Mutating a nanobody against a Clostridium cupin

The target is a Cupin 2 conserved barrel domain protein from Clostridium, possibly one domain of it: MQLVRISDHQVYSDDRFVKKDMINEEKALMFMLNLKPGQEIPPHTHGERGLIIYVVSGSGTLSVSNKTEKIAVGDAIYCSGNELFSMKNTSEGNLSCFASLTK

The starting nanobody, numbered sequentially like the target, is: QVQLQESGGGLVQPGGSLRLSCAASGDILIFYNYGWYRQSPGKQRELVATINKDGTTGHVYSVKGRFTISRENAKNAWYLQMNSLKPEDTGVYYCHAFDEDYYQSWGQGTQVTVSS

All structures and binding effects described here are computed predictions, and none has been measured.

1. The nanobody mutations Y to L at position 102 and Q to E at position 104, both in CDR3, are predicted to diminish binding. Y102 lies against the target's F17, K19, I41 and H44, and hydrogen bonds to H44. The smaller leucine keeps F17, K19 and a backbone hydrogen bond to the target's R16, but lets go of I41 and H44. Position 104 only grazes the target's P42 either way. New contacts from the nanobody's N33 and N52 apparently do not compensate, and the starting design remains the current lead.

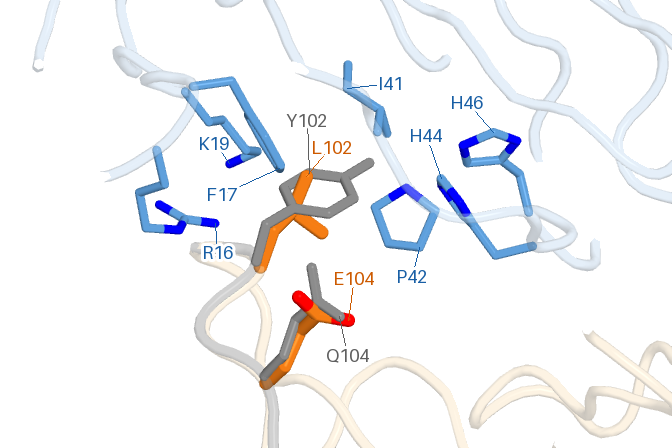
Y to L at position 102 and Q to E at position 104 near the target's F17, P42 and H44, with old side chains gray, new ones orange and target residues blue. Dashes in these pictures mark polar contacts in a single prediction; the discussion ignores those that don't recur across predictions.

2. With F to L at position 98 and Y to L at position 102, predicted binding is stronger. In CDR3, L98 covers the target's P42 and H44 as phenylalanine did, and this time L102 touches the target's H44 as well as F17. The nanobody's N33 gains a hydrogen bond to the target's T45 backbone and N52 meets the target's H46 and G47, while E100 loses its backbone bond to the target's K19. Mutant 1 also has L102, so its effect seems to depend on its neighbors. Both leucines enter the current lead.

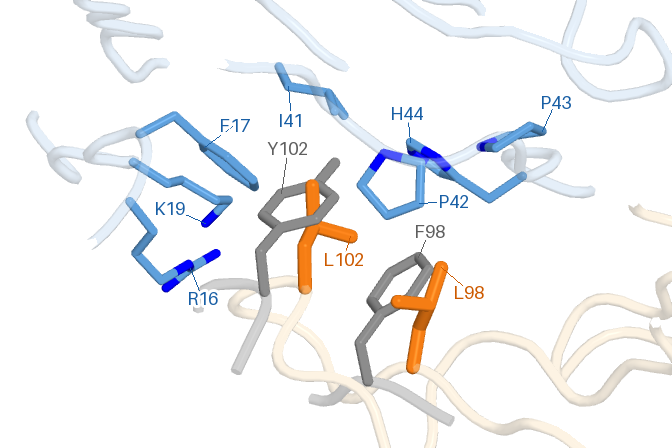
F to L at position 98 and Y to L at position 102, beside the target's F17, P42 and H44.

3. Combining G to P at position 58 with Y to W at position 103 is predicted to boost binding. In CDR3, tryptophan gives up tyrosine's hydrogen bond to the target's R16 but still rests against it, and a broad aromatic ring generally suits arginine. In CDR2, glycine skims the target's T45, whereas proline makes no consistent contact in this model, though it may stiffen the backbone. The contacts do not say which mutation helps, and both are carried forward.

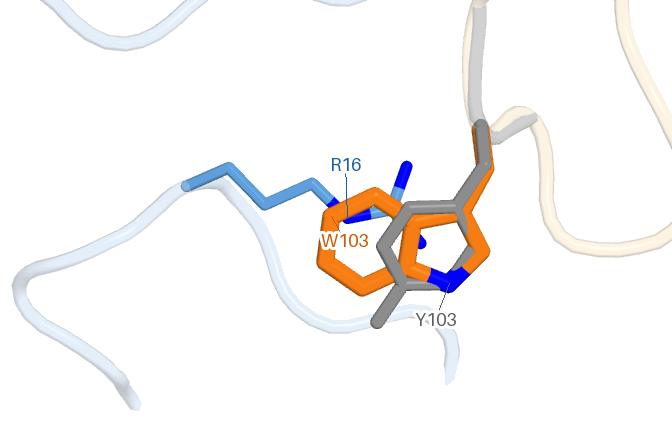
Y to W at position 103, next to the target's R16.

4. Predicted binding is far weaker after L to F at position 98 and L to R at position 102. The leucines cover the target's P42, H44 and F17, but the mutant cannot be placed reliably on the target, so its contacts are unknown. F98 is accommodated in the starting design, which casts suspicion on arginine, a positive charge introduced near the target's R16 and K19. The current lead keeps its leucines.

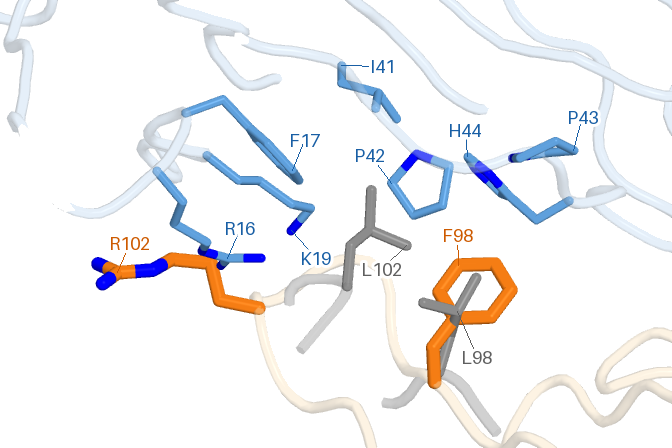
L to F at position 98 and L to R at position 102, overlaid on the current lead's complex near the target's R16, F17, K19 and H44.

5. Two CDR2 mutations, T to G at position 50 and N to F at position 52, are predicted to diminish binding sharply. N52 hydrogen bonds to the backbone of the target's T45 and G47. Phenylalanine occupies the same stretch of loop, but its ring cannot make those bonds. Glycine also removes T50's light touch on the target's T45 and L84. The lost hydrogen bonds are a plausible cause, and neither mutation is kept.

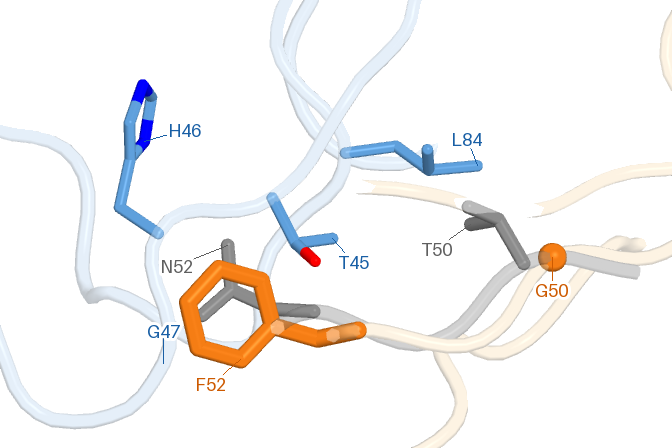
T to G at position 50 and N to F at position 52, with the target's T45, H46, G47 and L84.

6. Y to W at position 32, together with G to N at position 55, gives weaker predicted binding. In CDR1, tryptophan retains tyrosine's contact with the target's H46 and extends to the target's L101. In CDR2, asparagine loses glycine's faint contact with the target's G47. These small differences do not explain the decline, although replacing a loop glycine can strain a turn. The current lead stands.

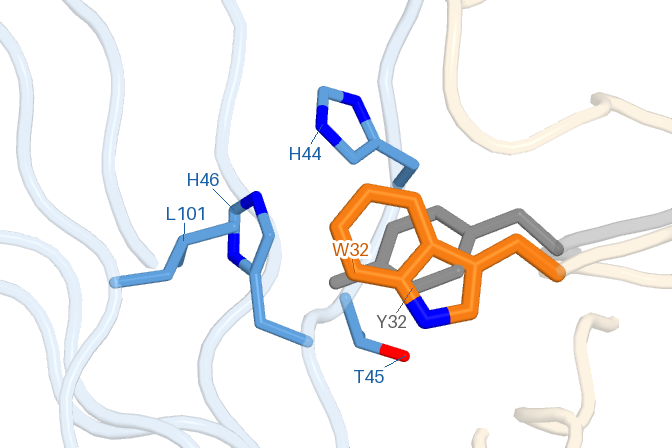
Y to W at position 32, near the target's H46 and L101.

7. The single mutation D to S at position 54 is predicted to boost binding. This CDR2 aspartate sits against the target's E48, putting two negative charges together. Serine is small and neutral, and only brushes the target's G47 and E48. Relief of repulsion is the likely benefit, and it comes even though the nanobody's N52 loses some packing against the target's T45 and H46. S54 joins the current lead.

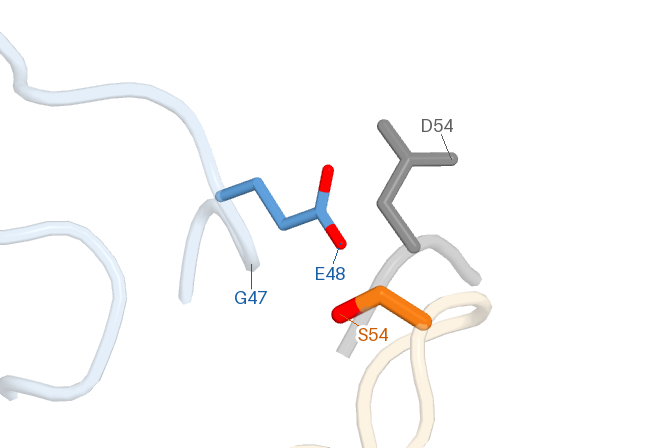
D to S at position 54, beside the target's G47 and E48.

8. For N to S at position 33 plus N to E at position 52, predicted binding is much weaker. N33, in CDR1, leans on the target's H44 and hydrogen bonds to both the backbone and side chain of T45, while the shorter serine holds no stable contact. E52 bonds to the target's T45 side chain but loses asparagine's backbone bond, probably because a carboxylate cannot donate hydrogen. The nanobody's T56 also leaves the target's N82. Both asparagines stay in the current lead.

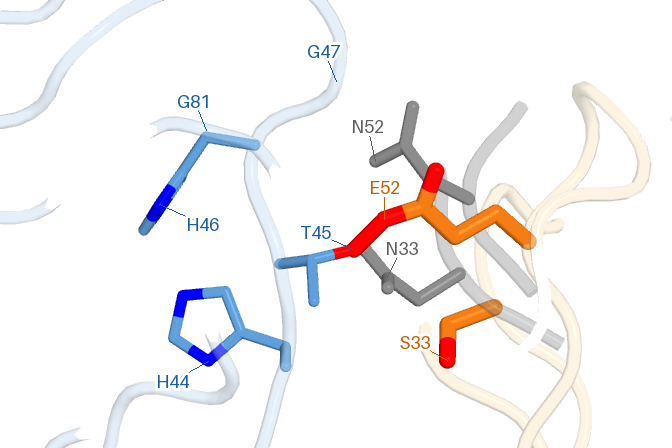
N to S at position 33 and N to E at position 52, along the target's H44 to G47 loop.

9. T to R at position 56 and L to M at position 102 are predicted to diminish binding greatly. In CDR2, arginine touches the target's N82 as threonine does, with no new partner for its charge. Methionine keeps the target's R16 and F17 but trades H44 for K19. Leucine's branched shape may bridge F17 and H44 better, though arginine could share the blame. The mutant is set aside.

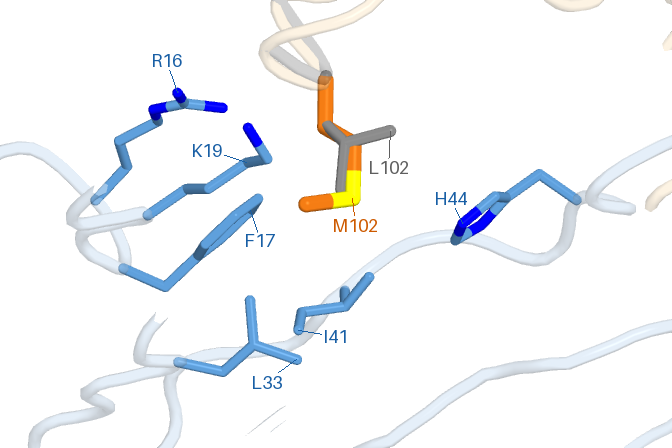
L to M at position 102, among the target's R16, F17, K19 and H44.

10. Changing only D to W at position 101 makes predicted binding weaker. In the current lead, this CDR3 aspartate forms a salt bridge with the target's K19, while also lying near the target's negative D21. Tryptophan preserves the backbone hydrogen bond to the target's R16 but adds no contact. The salt bridge seems worth more than escaping the nearby like charge, and D101 stays.

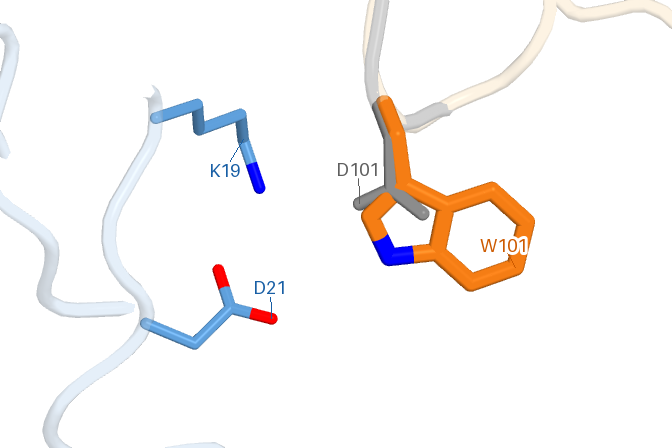
D to W at position 101, near the target's K19 and D21.

11. Predicted binding is far weaker with P to I at position 58 and L to M at position 102. In the current lead's model, P58 now nestles against the target's T45 and L84, whereas isoleucine reaches only T45. Methionine again swaps the target's H44 for K19. The nanobody's L47 loses the target's P43, and N52 loses its hold on the target's T45 backbone and G47, bonding to the T45 side chain instead. A second decline with M102 makes it suspect without isolating it. Neither mutation is adopted.

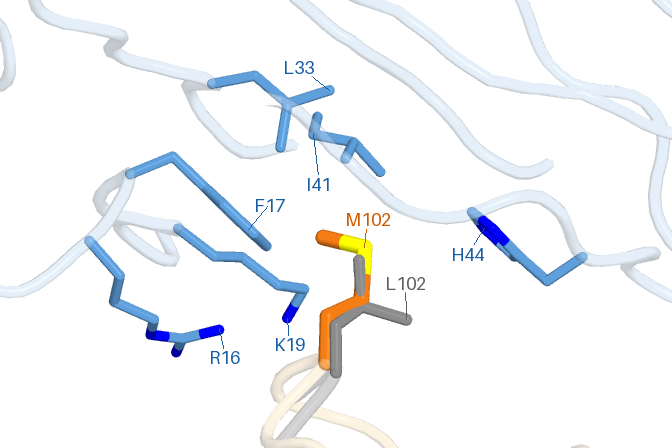
L to M at position 102, with the target's F17, K19, I41 and H44.

12. D to Q at position 101 and L to Q at position 102 are predicted to diminish binding severely. Neutral Q101 gives up the salt bridge to the target's K19. Q102 touches the target's F17 and H44 as leucine does, but a polar amide probably suits those rings less well. The nanobody's N52 also slips off the target's G47. The current lead is unchanged.

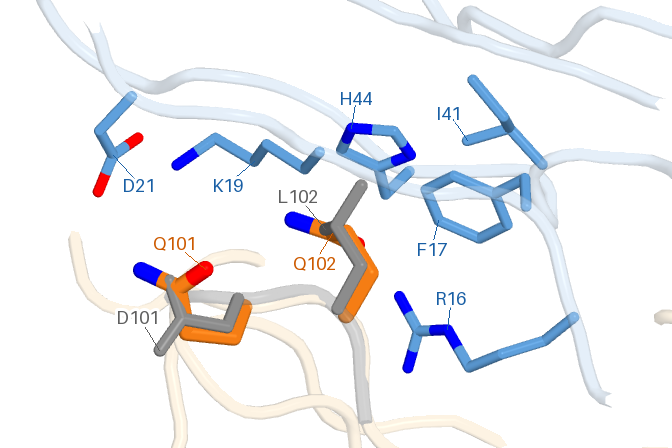
D to Q at position 101 and L to Q at position 102, near the target's F17, K19, D21 and H44.

13. The pair Y to F at position 32 and D to F at position 101 yields weaker predicted binding. In the current lead, Y32 rests on the target's H46 and hydrogen bonds to its backbone. Phenylalanine lacks the hydroxyl and shifts to the target's H44. F101 forfeits the salt bridge to the target's K19, and the nanobody's N52 loses the target's G47. Either missing polar interaction could matter, and the mutant is dropped.

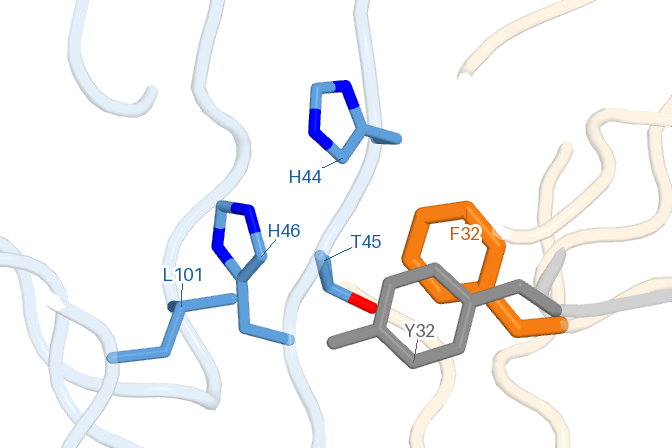
Y to F at position 32, beside the target's H44 and H46.

14. With D to T at position 101 and W to D at position 103, predicted binding is about the same. The nanobody, however, docks differently. T101 makes its backbone hydrogen bond to the target's K19 instead of R16, and touches the target's L29 and L101. D103 abandons tryptophan's contact with the target's R16 and takes over the salt bridge to K19, again near D21. Relocating the negative charge may offset the losses, but the current lead is retained.

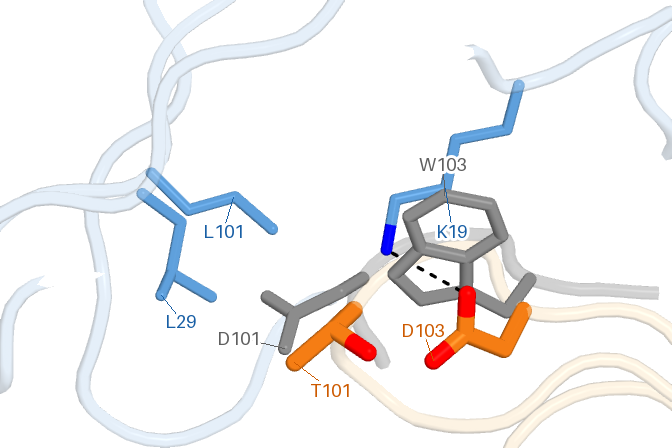
D to T at position 101 and W to D at position 103 near the target's K19, L29 and L101, with the current lead overlaid on the mutant's complex.

15. N to Y at position 52 with D to M at position 101 is predicted to diminish binding steeply. Tyrosine spreads across the target's T45, H46 and G47 without asparagine's hydrogen bond to the T45 backbone, echoing F52. Methionine touches the target's K19 but cannot pair with its charge. The nanobody's Y32 also loses the target's H46, and L47 loses the target's P43, suggesting a wider disturbance. Neither mutation is carried forward.

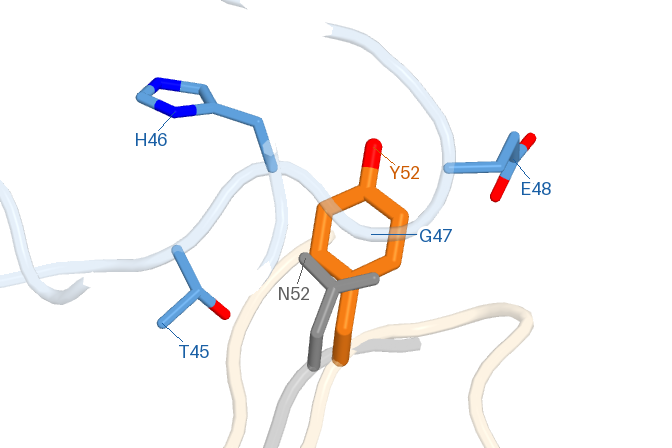
N to Y at position 52, along the target's T45 to E48 loop.

16. After Y to W at position 32 and L to T at position 102, predicted binding is much weaker. Tryptophan moves from the target's H46 to H44, losing tyrosine's hydrogen bond. Threonine hydrogen bonds to the target's R16 and the F17 backbone but no longer reaches H44. The nanobody's N52, H96 and L98 gain contacts, while N33, N52 and T56 lose their respective links to the target's T45 backbone, G47 and N82. The new contacts appear to be poor substitutes, and the current lead holds.

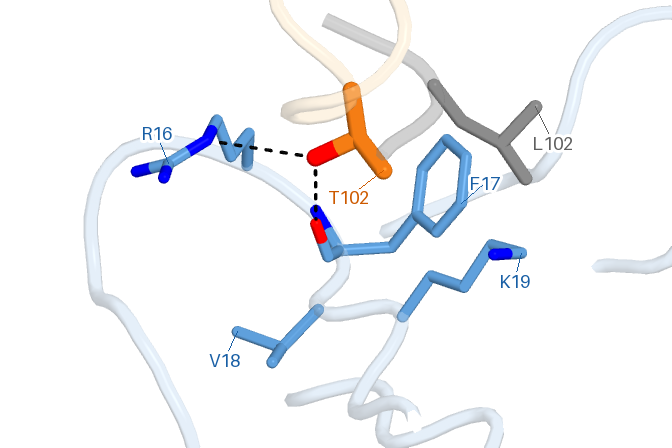
Y32 aside, the L to T mutation at position 102 is shown near the target's R16 and F17, with the current lead overlaid on the mutant's complex.

The best design overall is mutant 7, which differs from the start by S54, P58, L98, L102 and W103. Its interface is modelled with confidence, and its predicted binding is far stronger than the starting design's: QVQLQESGGGLVQPGGSLRLSCAASGDILIFYNYGWYRQSPGKQRELVATINKSGTTPHVYSVKGRFTISRENAKNAWYLQMNSLKPEDTGVYYCHALDEDLWQSWGQGTQVTVSS

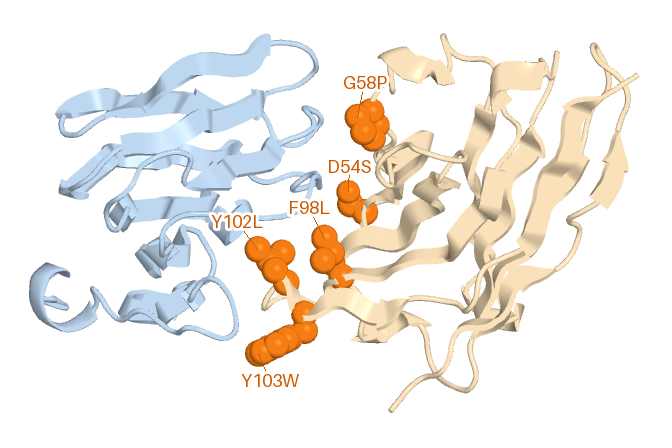
The whole final complex, with the target pale blue, the nanobody pale orange and the side chains that differ from the start as orange spheres.

The predictions favor a binder that grips the target's P42 to G47 loop with both hydrogen bonds and nonpolar contacts. The nanobody's N33 and N52 supply compact amides for the target's T45, and Y32 supplies a ring and hydroxyl for H46. Its L98 and Q104 meet the target's P42, while P58 and the framework's L47 cover the target's L84. Around the target's R16, F17 and K19, the preferred arrangement is an aspartate at 101 to pair with K19, a leucine at 102 spanning F17 and H44, and a tryptophan at 103 against R16. Position 54, facing the target's E48, does better with small, neutral serine.

The predictions argue against a negative charge at 54 and against removing the charge at 101 without giving the target's K19 another partner; those two lessons rest on single mutations. They also disfavor aromatic or acidic residues at 52, serine at 33, phenylalanine or tryptophan at 32, and arginine, methionine, glutamine or threonine at 102, though each of these appears only alongside another mutation.